# Side-chain replacements in a minibinder against an ABC transporter ATPase

The binder covers a helical surface and its flanking loops on the ATPase component of an ABC-type antimicrobial peptide transport system from Leptospiraceae. This surface is rich in leucine, with polar and charged residues around it. All structures and binding effects described here are computed, not measured.

Target sequence: MILRINNLSREYGKSKAVNGVSFDMNQSDYVAIVGPSGSGKTTLLSMITGMLSSTSGEVYFDTTKVSDMSNGELGNFRAKNIGLIFQFSELLPHLDVEENILLPALLVSKFSPKEYLEKCEYLIRSLHLESIRKSYPSKLSGGQIQMTAIARSLINEPELLLADEPSGDLDPENSELVRNLLYDFNSRGLTILLVTHDMNLAFDAKTIYEMREGEFTRVVK

Starting binder sequence: PTKEERARKNAEEVKKDPELMEIAKRIAKKLAKHPETVGFTKEHQEVLEKVKDDDEEIVHYVLQFL

Predicted starting complex, target first:
């Protein structure tokens, strides 16, 4: 069991942004959380990553209780084990597309150099980034920046990918490329937790939870 | 391991492939030229100036602070 969330809550004054959420994920699971804006999906994801402290409850990755970790311990743990995709990603402005994608490889060294070059090529081809490979972020559309950031999040093949609306602002063709890439990585064993309002993207998940007003309201799938 | 120890190990792995090493050199030099982008201090910049002609040292040093 790679992820265990036990009665996780976040309160802001009288408001419960997340209210007693519990679920588990096994390796190679693909779980989607769907729901309207303000349902607590992003707050939940932020607590799972440790970027936001919980009011109560626990988060475990494998046998490790990450809810008890210091900020320094969390940073190292995330860098090694977790891929993150945000809705509005940023790139390092002075690096081109290829360099942005490969930067995490230099910091972790999980694979051989030759493997990293092959993985980078696969990601560039899969997301149709060939023509902008040497372009800098100032010359890219918001969608091209997002596609590059998605590739960057996958270069190290993390133990768990956490994606918050990864294709929410993409046109249909680019959204389909992202959908297919996530499906392919999950079929190869990547564990994915996806937060989205897009049911076409969510439908590839093995399990879909619906969230409203800080609580899971039903299992859709 | 410390950040410095990880960076040293990572730099040695990158060095094993000339193509990846060239990419790493370009990245490190670009970030060294734009220290505000990655939060390099004045002290970091002084070290980078001392090693600017040693590609392996530049890569090694920049990787410590990313």
């Amino acid at each position: 069991m790679i992820l265990r969330i036990n009665n996780l809550s976040r309160e802001y004054g009288k408001s419960k942004a997340v209210n007693g959420v519990s679920f588990d994920m096994n390796q190679s699971d693909y779980v989607a959380i769907v729901g309207p804006s303000g349902s607590g999906k992003t707050t939940l994801l932020s607590m799972i990553t440790g970027m936001l402290s919980s009011t109560s409850g626990e988060v475990y990755f494998d046998t490790t209780k990450v809810s008890d970790m210091s900020n320094g311990e969390l940073g190292n743990f995330r860098a090694k084990n977790i891929g993150l995709i945000f809705q509005f990603s940023e790139l390092l402005p002075h690096l081109d597309v290829e360099e942005n994608i490969l930067l995490p490889a230099l910091l972790v060294s999980k694979f051989s150099p030759k493997e990293y070059l092959e993985k980078c090529e696969y990601l560039i081809r899969s997301l149709h980034l060939e023509s902008i490979r040497k372009s800098y972020p100032s010359k890219l559309s918001g969608g091209q920046i997002q596609m590059t950031a998605i590739a960057r999040s996958l270069i190290n093949e993390p133990e768990l990918l956490l994606a918050d609306e990864p294709s929410g602002d993409l046109d249909p063709e680019n959204s389909e490329l992202v959908r297919n890439l996530l499906y392919d990585f999950n079929s190869r064993g990547l564990t994915i937790l996806l937060v989205t309002h897009d049911m076409n993207l969510a439908f590839d998940a093995k399990t879909i939870y619906e969230m409203r007003e800080g609580e899971f309201t039903r299992v859709v799938k | 391991p410390t950040k410095e120890e990880r960076a040293r190990k990572n730099a040695e792995e990158v060095k094993k492939d000339p193509e990846l090493m060239e990419i790493a050199k370009r990245i490190a030099k670009k970030l060294a030229k734009h220290p505000e982008t990655v939060g390099f201090t004045k002290e970091h910049q002084e070290v980078l100036e001392k090693v600017k002609d040693d590609d392996e040292e530049i890569v090694h040093y920049v990787l410590q602070f990313l």

The binder has 66 residues, so every higher residue number belongs to the target. Each step modifies the running best, initially the starting design, and is compared with it.

## Helix 2 and its neighbours

In step 1, E to D at position 19 with R to F at position 26 is predicted to weaken binding greatly. The variant has no reliable placement on the target. In helix 2, E19 lies against target L117, and R26 forms a salt bridge with E99, although near the like-charged K134. Aspartate shortens the first side chain and phenylalanine cannot form the bridge; either could matter.

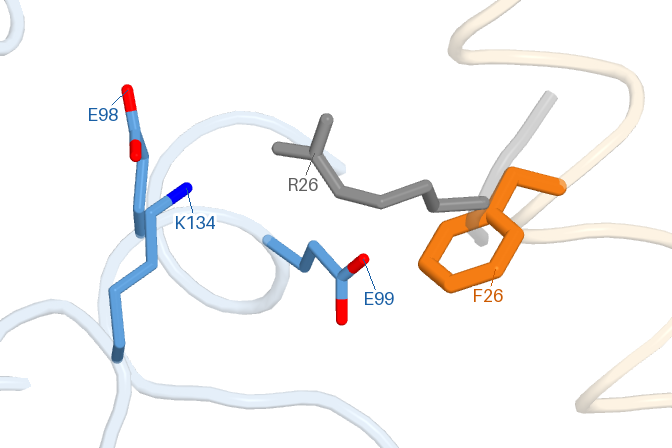
R to F at position 26 near target E98, E99 and K134, with the old side chain gray, the new one orange and target residues blue. Here and below, any dashes link polar atoms that lie close in one sampled model; the text goes by what most predictions agree on, which may be fewer bonds.

If step 2 goes ahead, with L to P at position 20 and I to L at position 27, the running best is expected to remain much the better binder. The variant's position is uncertain. L20 touches target L106, P113 and L117, while I27 meets L95 and E99. Proline plausibly disrupts helix 2, but its effect is not isolated.

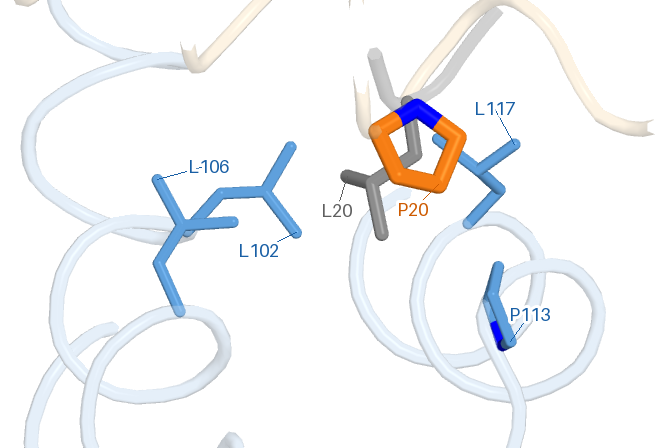
L to P at position 20, overlaid on the earlier design's pose, with target L102, L106, P113 and L117.

Carrying D to I at position 17 and A to S at position 24, the step 3 binder is severely impaired in predicted binding and docks unreliably. Loop residue D17 rests against target P113, and A24 against L106. Isoleucine may suit the loop poorly, or serine's hydroxyl may be unwelcome beside leucine.

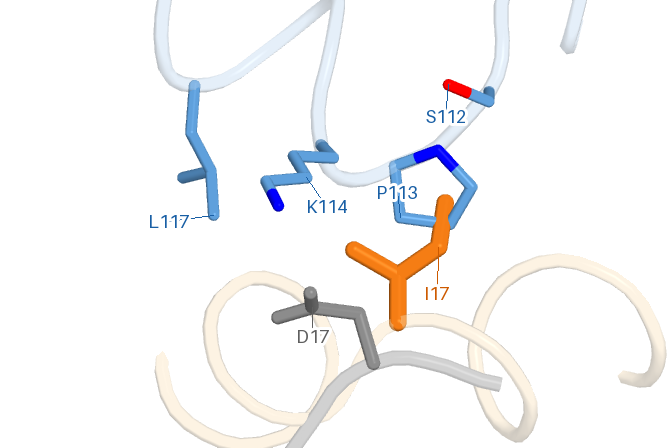
D to I at position 17, overlaid on the earlier design's pose, with target P113, K114 and L117.

With I to W at position 23 and L to V at position 63, the step 4 variant's computed affinity is far lower, and no dependable complex emerges. I23 contacts target L102, and L63 reaches L106 from helix 4. Tryptophan could crowd one contact, while valine could fall short of the other.

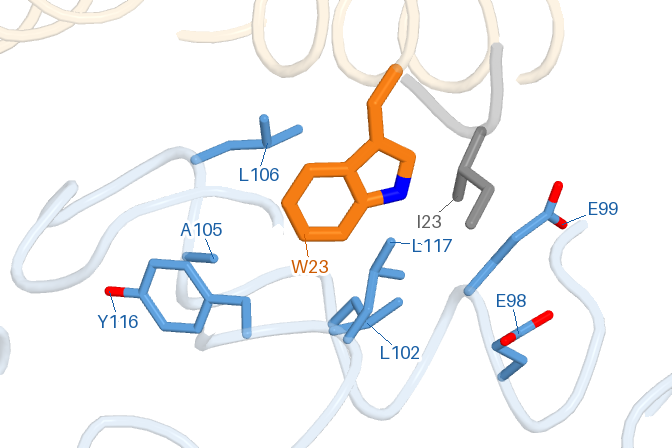
I to W at position 23, with target E99, L102, L106 and L117.

Following D to F at position 17 alone, in step 5, the modelled complex is much less stable and its geometry uncertain. Both hydrophobic substitutes for D17 accompany large losses, suggesting that the loop beside target P113 prefers a small polar residue.

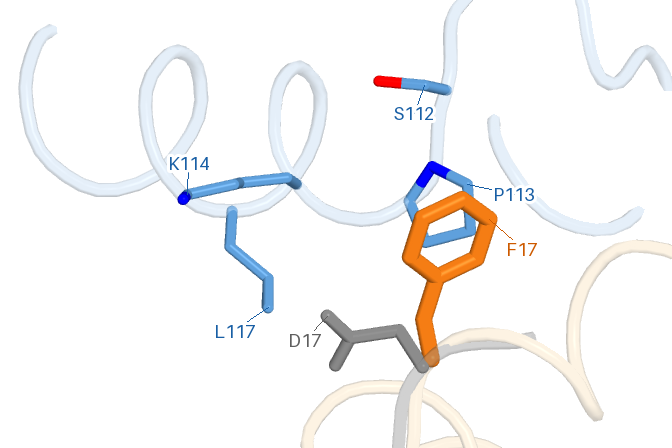
D to F at position 17, overlaid on the earlier design's pose, with target S112, P113 and K114.

In step 6, L to Y at position 20 is predicted to leave binding essentially unchanged. Tyrosine keeps target L106, P113 and L117 and also reaches Y116. Binder I27 gains contact with L106 as V14 loses it. The site apparently has room for a ring without rewarding it, and L20 stays.

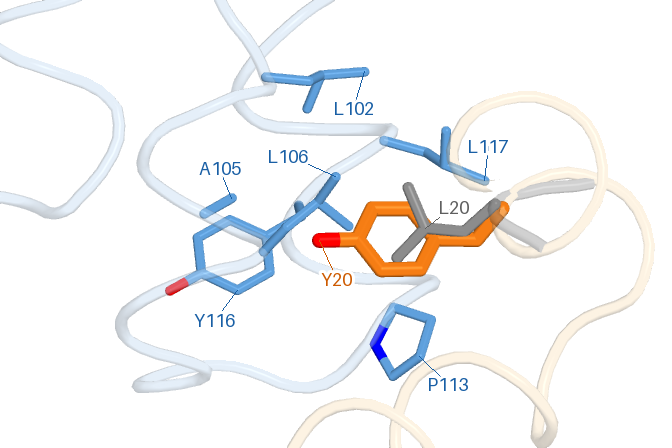
L to Y at position 20, with target L106, P113, Y116 and L117.

## Helix 1 and the rim of the interface

If step 7 introduces E to K at position 13 and L to N at position 31, the running best is expected to bind far better than the variant, which cannot be placed with confidence. E13 borders target S109, and L31 touches L95. The charge reversal could be responsible, as could a polar amide in a leucine contact.

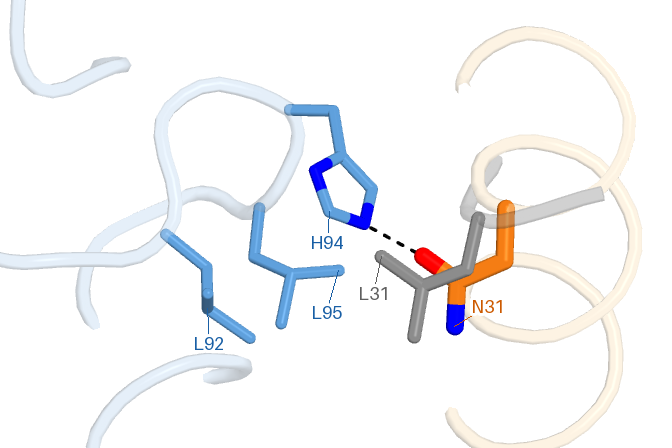
L to N at position 31, with target L92, H94 and L95.

Carrying N to I at position 10 and H to Y at position 34, the step 8 binder is greatly impaired in modelled binding. N10 hydrogen-bonds to target S109 and the backbone of L106 and L107; isoleucine merely touches L106, L107 and V108. Y34 retains histidine's contact with H94. Binder I27 gains L106, but L20 loses it and L31 loses L95. The missing hydrogen bonds are a plausible, unproven cause.

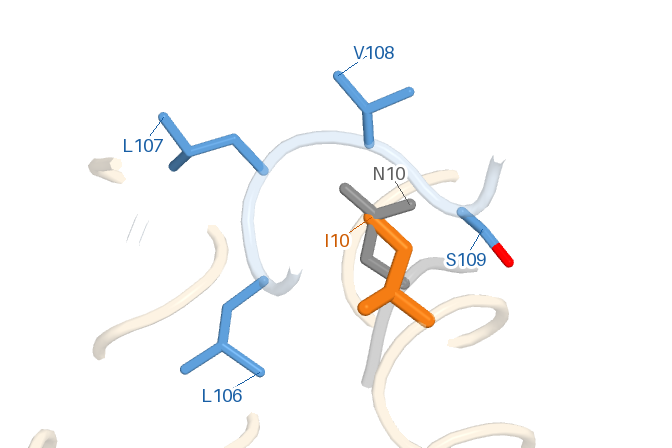
N to I at position 10, with target L106, L107, V108 and S109.

With V to A at position 14, in step 9, the computed affinity is much lower and the binding mode unresolved. V14 contacts target L106 from helix 1, and alanine is probably too small to fill the same space.

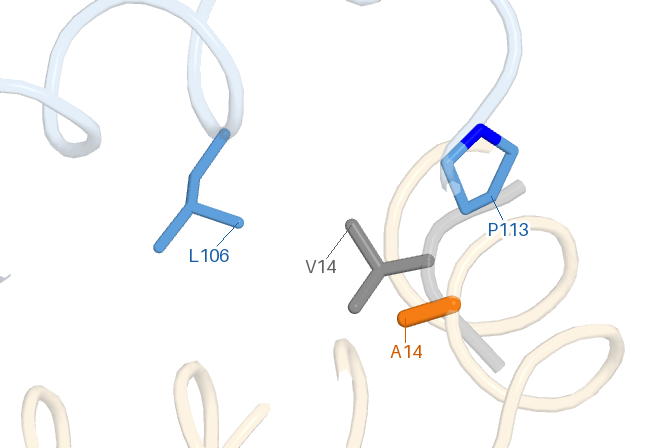
V to A at position 14, with target L106 and P113.

Following E to N at position 13 and Q to M at position 64, in step 10, the complex is predicted to be more stable. N13 keeps target S109, adds P113 and hydrogen-bonds to the F111 backbone, while binder N10 now also nestles against L106 and L107. The short amide seems suited to this loop, although M64, which like Q64 makes no persistent target contact, may contribute indirectly. Both replacements enter the running best.

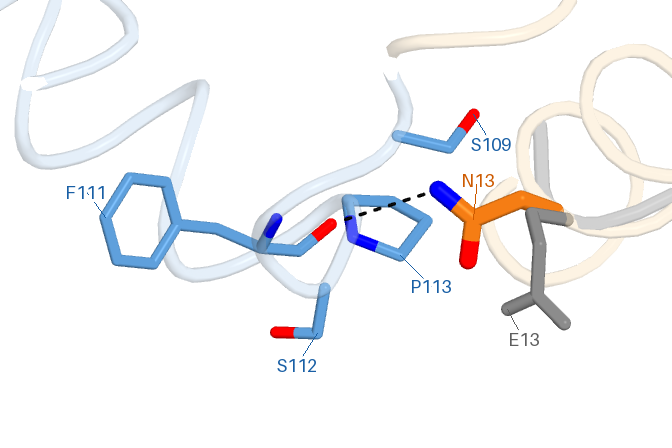
E to N at position 13, with target S109, F111 and P113.

In step 11, V to A at position 14, now in the updated binder, is predicted to weaken binding sharply, again without a trustworthy placement. V14 only grazes target L106 here, so its value may lie partly in supporting the binder's fold.

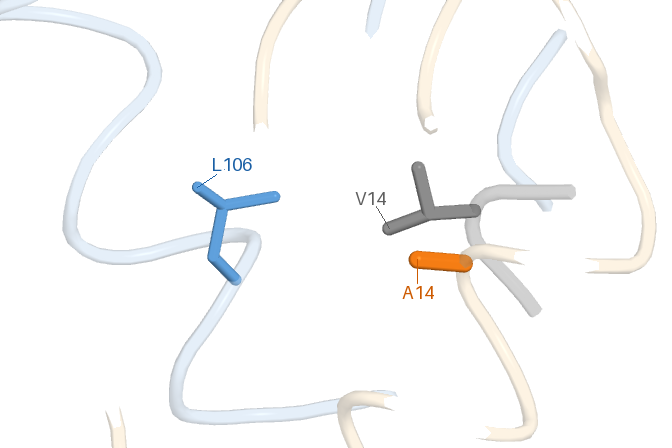
V to A at position 14, with target L106.

## Helix 2 and the loop contacts

If step 12 makes the replacement E to L at position 19, the running best is expected to be the far stronger binder. Both side chains touch target L117, so the contacts do not explain the difference.

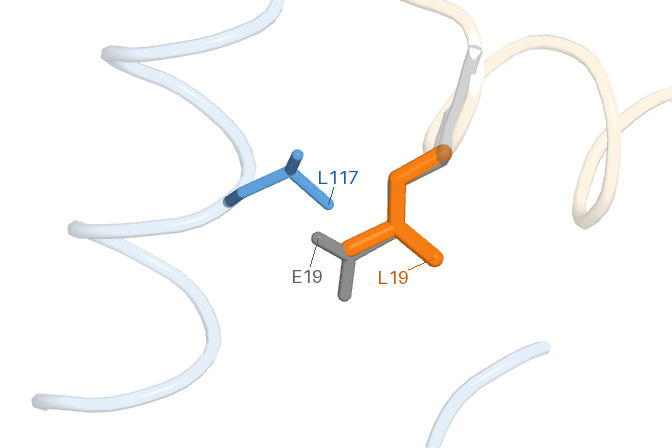
E to L at position 19, with target L117.

Carrying L to Y at position 20 and M to W at position 21, the step 13 binder is about unchanged in predicted binding. Y20 adds target Y116 and L117 to leucine's L106 and P113, and binder I27 gains L106. Position 21 has no lasting target contact either way. N10 loses its packing against L106 and L107, and N13 its hydrogen bond to F111. Gains and losses may cancel, and neither replacement is kept.

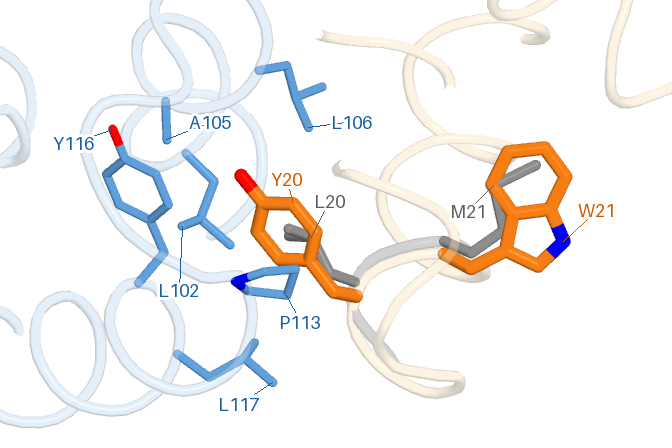
L to Y at position 20 and M to W at position 21, with target L106, P113, Y116 and L117.

With N to I at position 13 and T to L at position 37, the step 14 variant's computed affinity is far lower and its placement doubtful. Isoleucine cannot supply asparagine's side-chain hydrogen bond to target F111, while leucine adds bulk where T37 meets P93 and H94. Their effects cannot be separated.

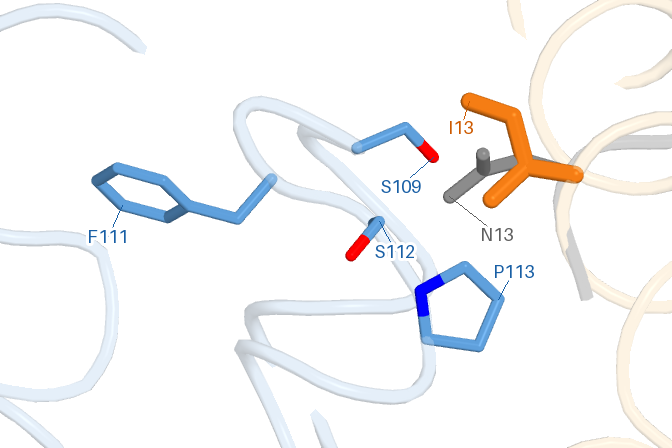
N to I at position 13, with target S109, F111 and P113.

## Helix 4

Following H to F at position 60, in step 15, the modelled complex is more stable. Neither side chain steadily contacts the target, but binder V38 gains target L92 as T37 loses H94. Phenylalanine may alter the binder's internal packing and so shift this loop. The replacement is kept.

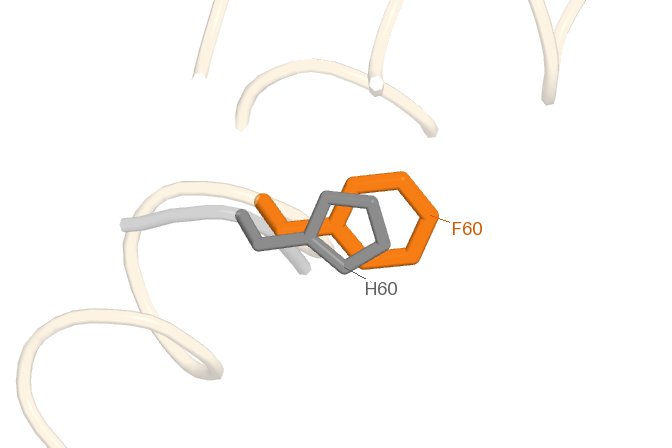
Close-up of H to F at position 60, with no target residue near enough to be drawn.

## The interface as a whole

The best design carries N13, F60 and M64 and is predicted to bind far better than the starting design, through a confidently modelled interface.

Final binder sequence: PTKEERARKNAENVKKDPELMEIAKRIAKKLAKHPETVGFTKEHQEVLEKVKDDDEEIVFYVLMFL

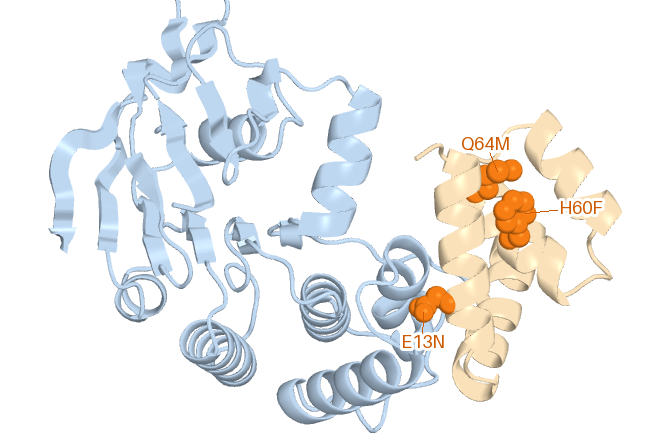
The final complex, with the target pale blue, the binder pale orange and side chains that differ from the start as orange spheres.

The predictions favor a hydrophobic centre: binder V14, L20, A24 and L63 around target L106, I23 against L102, I27 and L31 against L95, and L66 against L107. Position 20 also tolerates tyrosine. At the rim, they favor asparagines at positions 10 and 13, hydrogen-bonding to S109 and the target backbone, and retain R26 and K30 opposite E99 and H34 beside H94. Away from the target, phenylalanine is preferred to histidine at position 60.

They disfavor alanine at position 14, phenylalanine at 17 and leucine at 19. Paired replacements also suggest, less certainly, avoiding proline in helix 2, polar residues against the target's leucines, and hydrophobic substitutes for the rim's hydrogen bonds and salt bridges.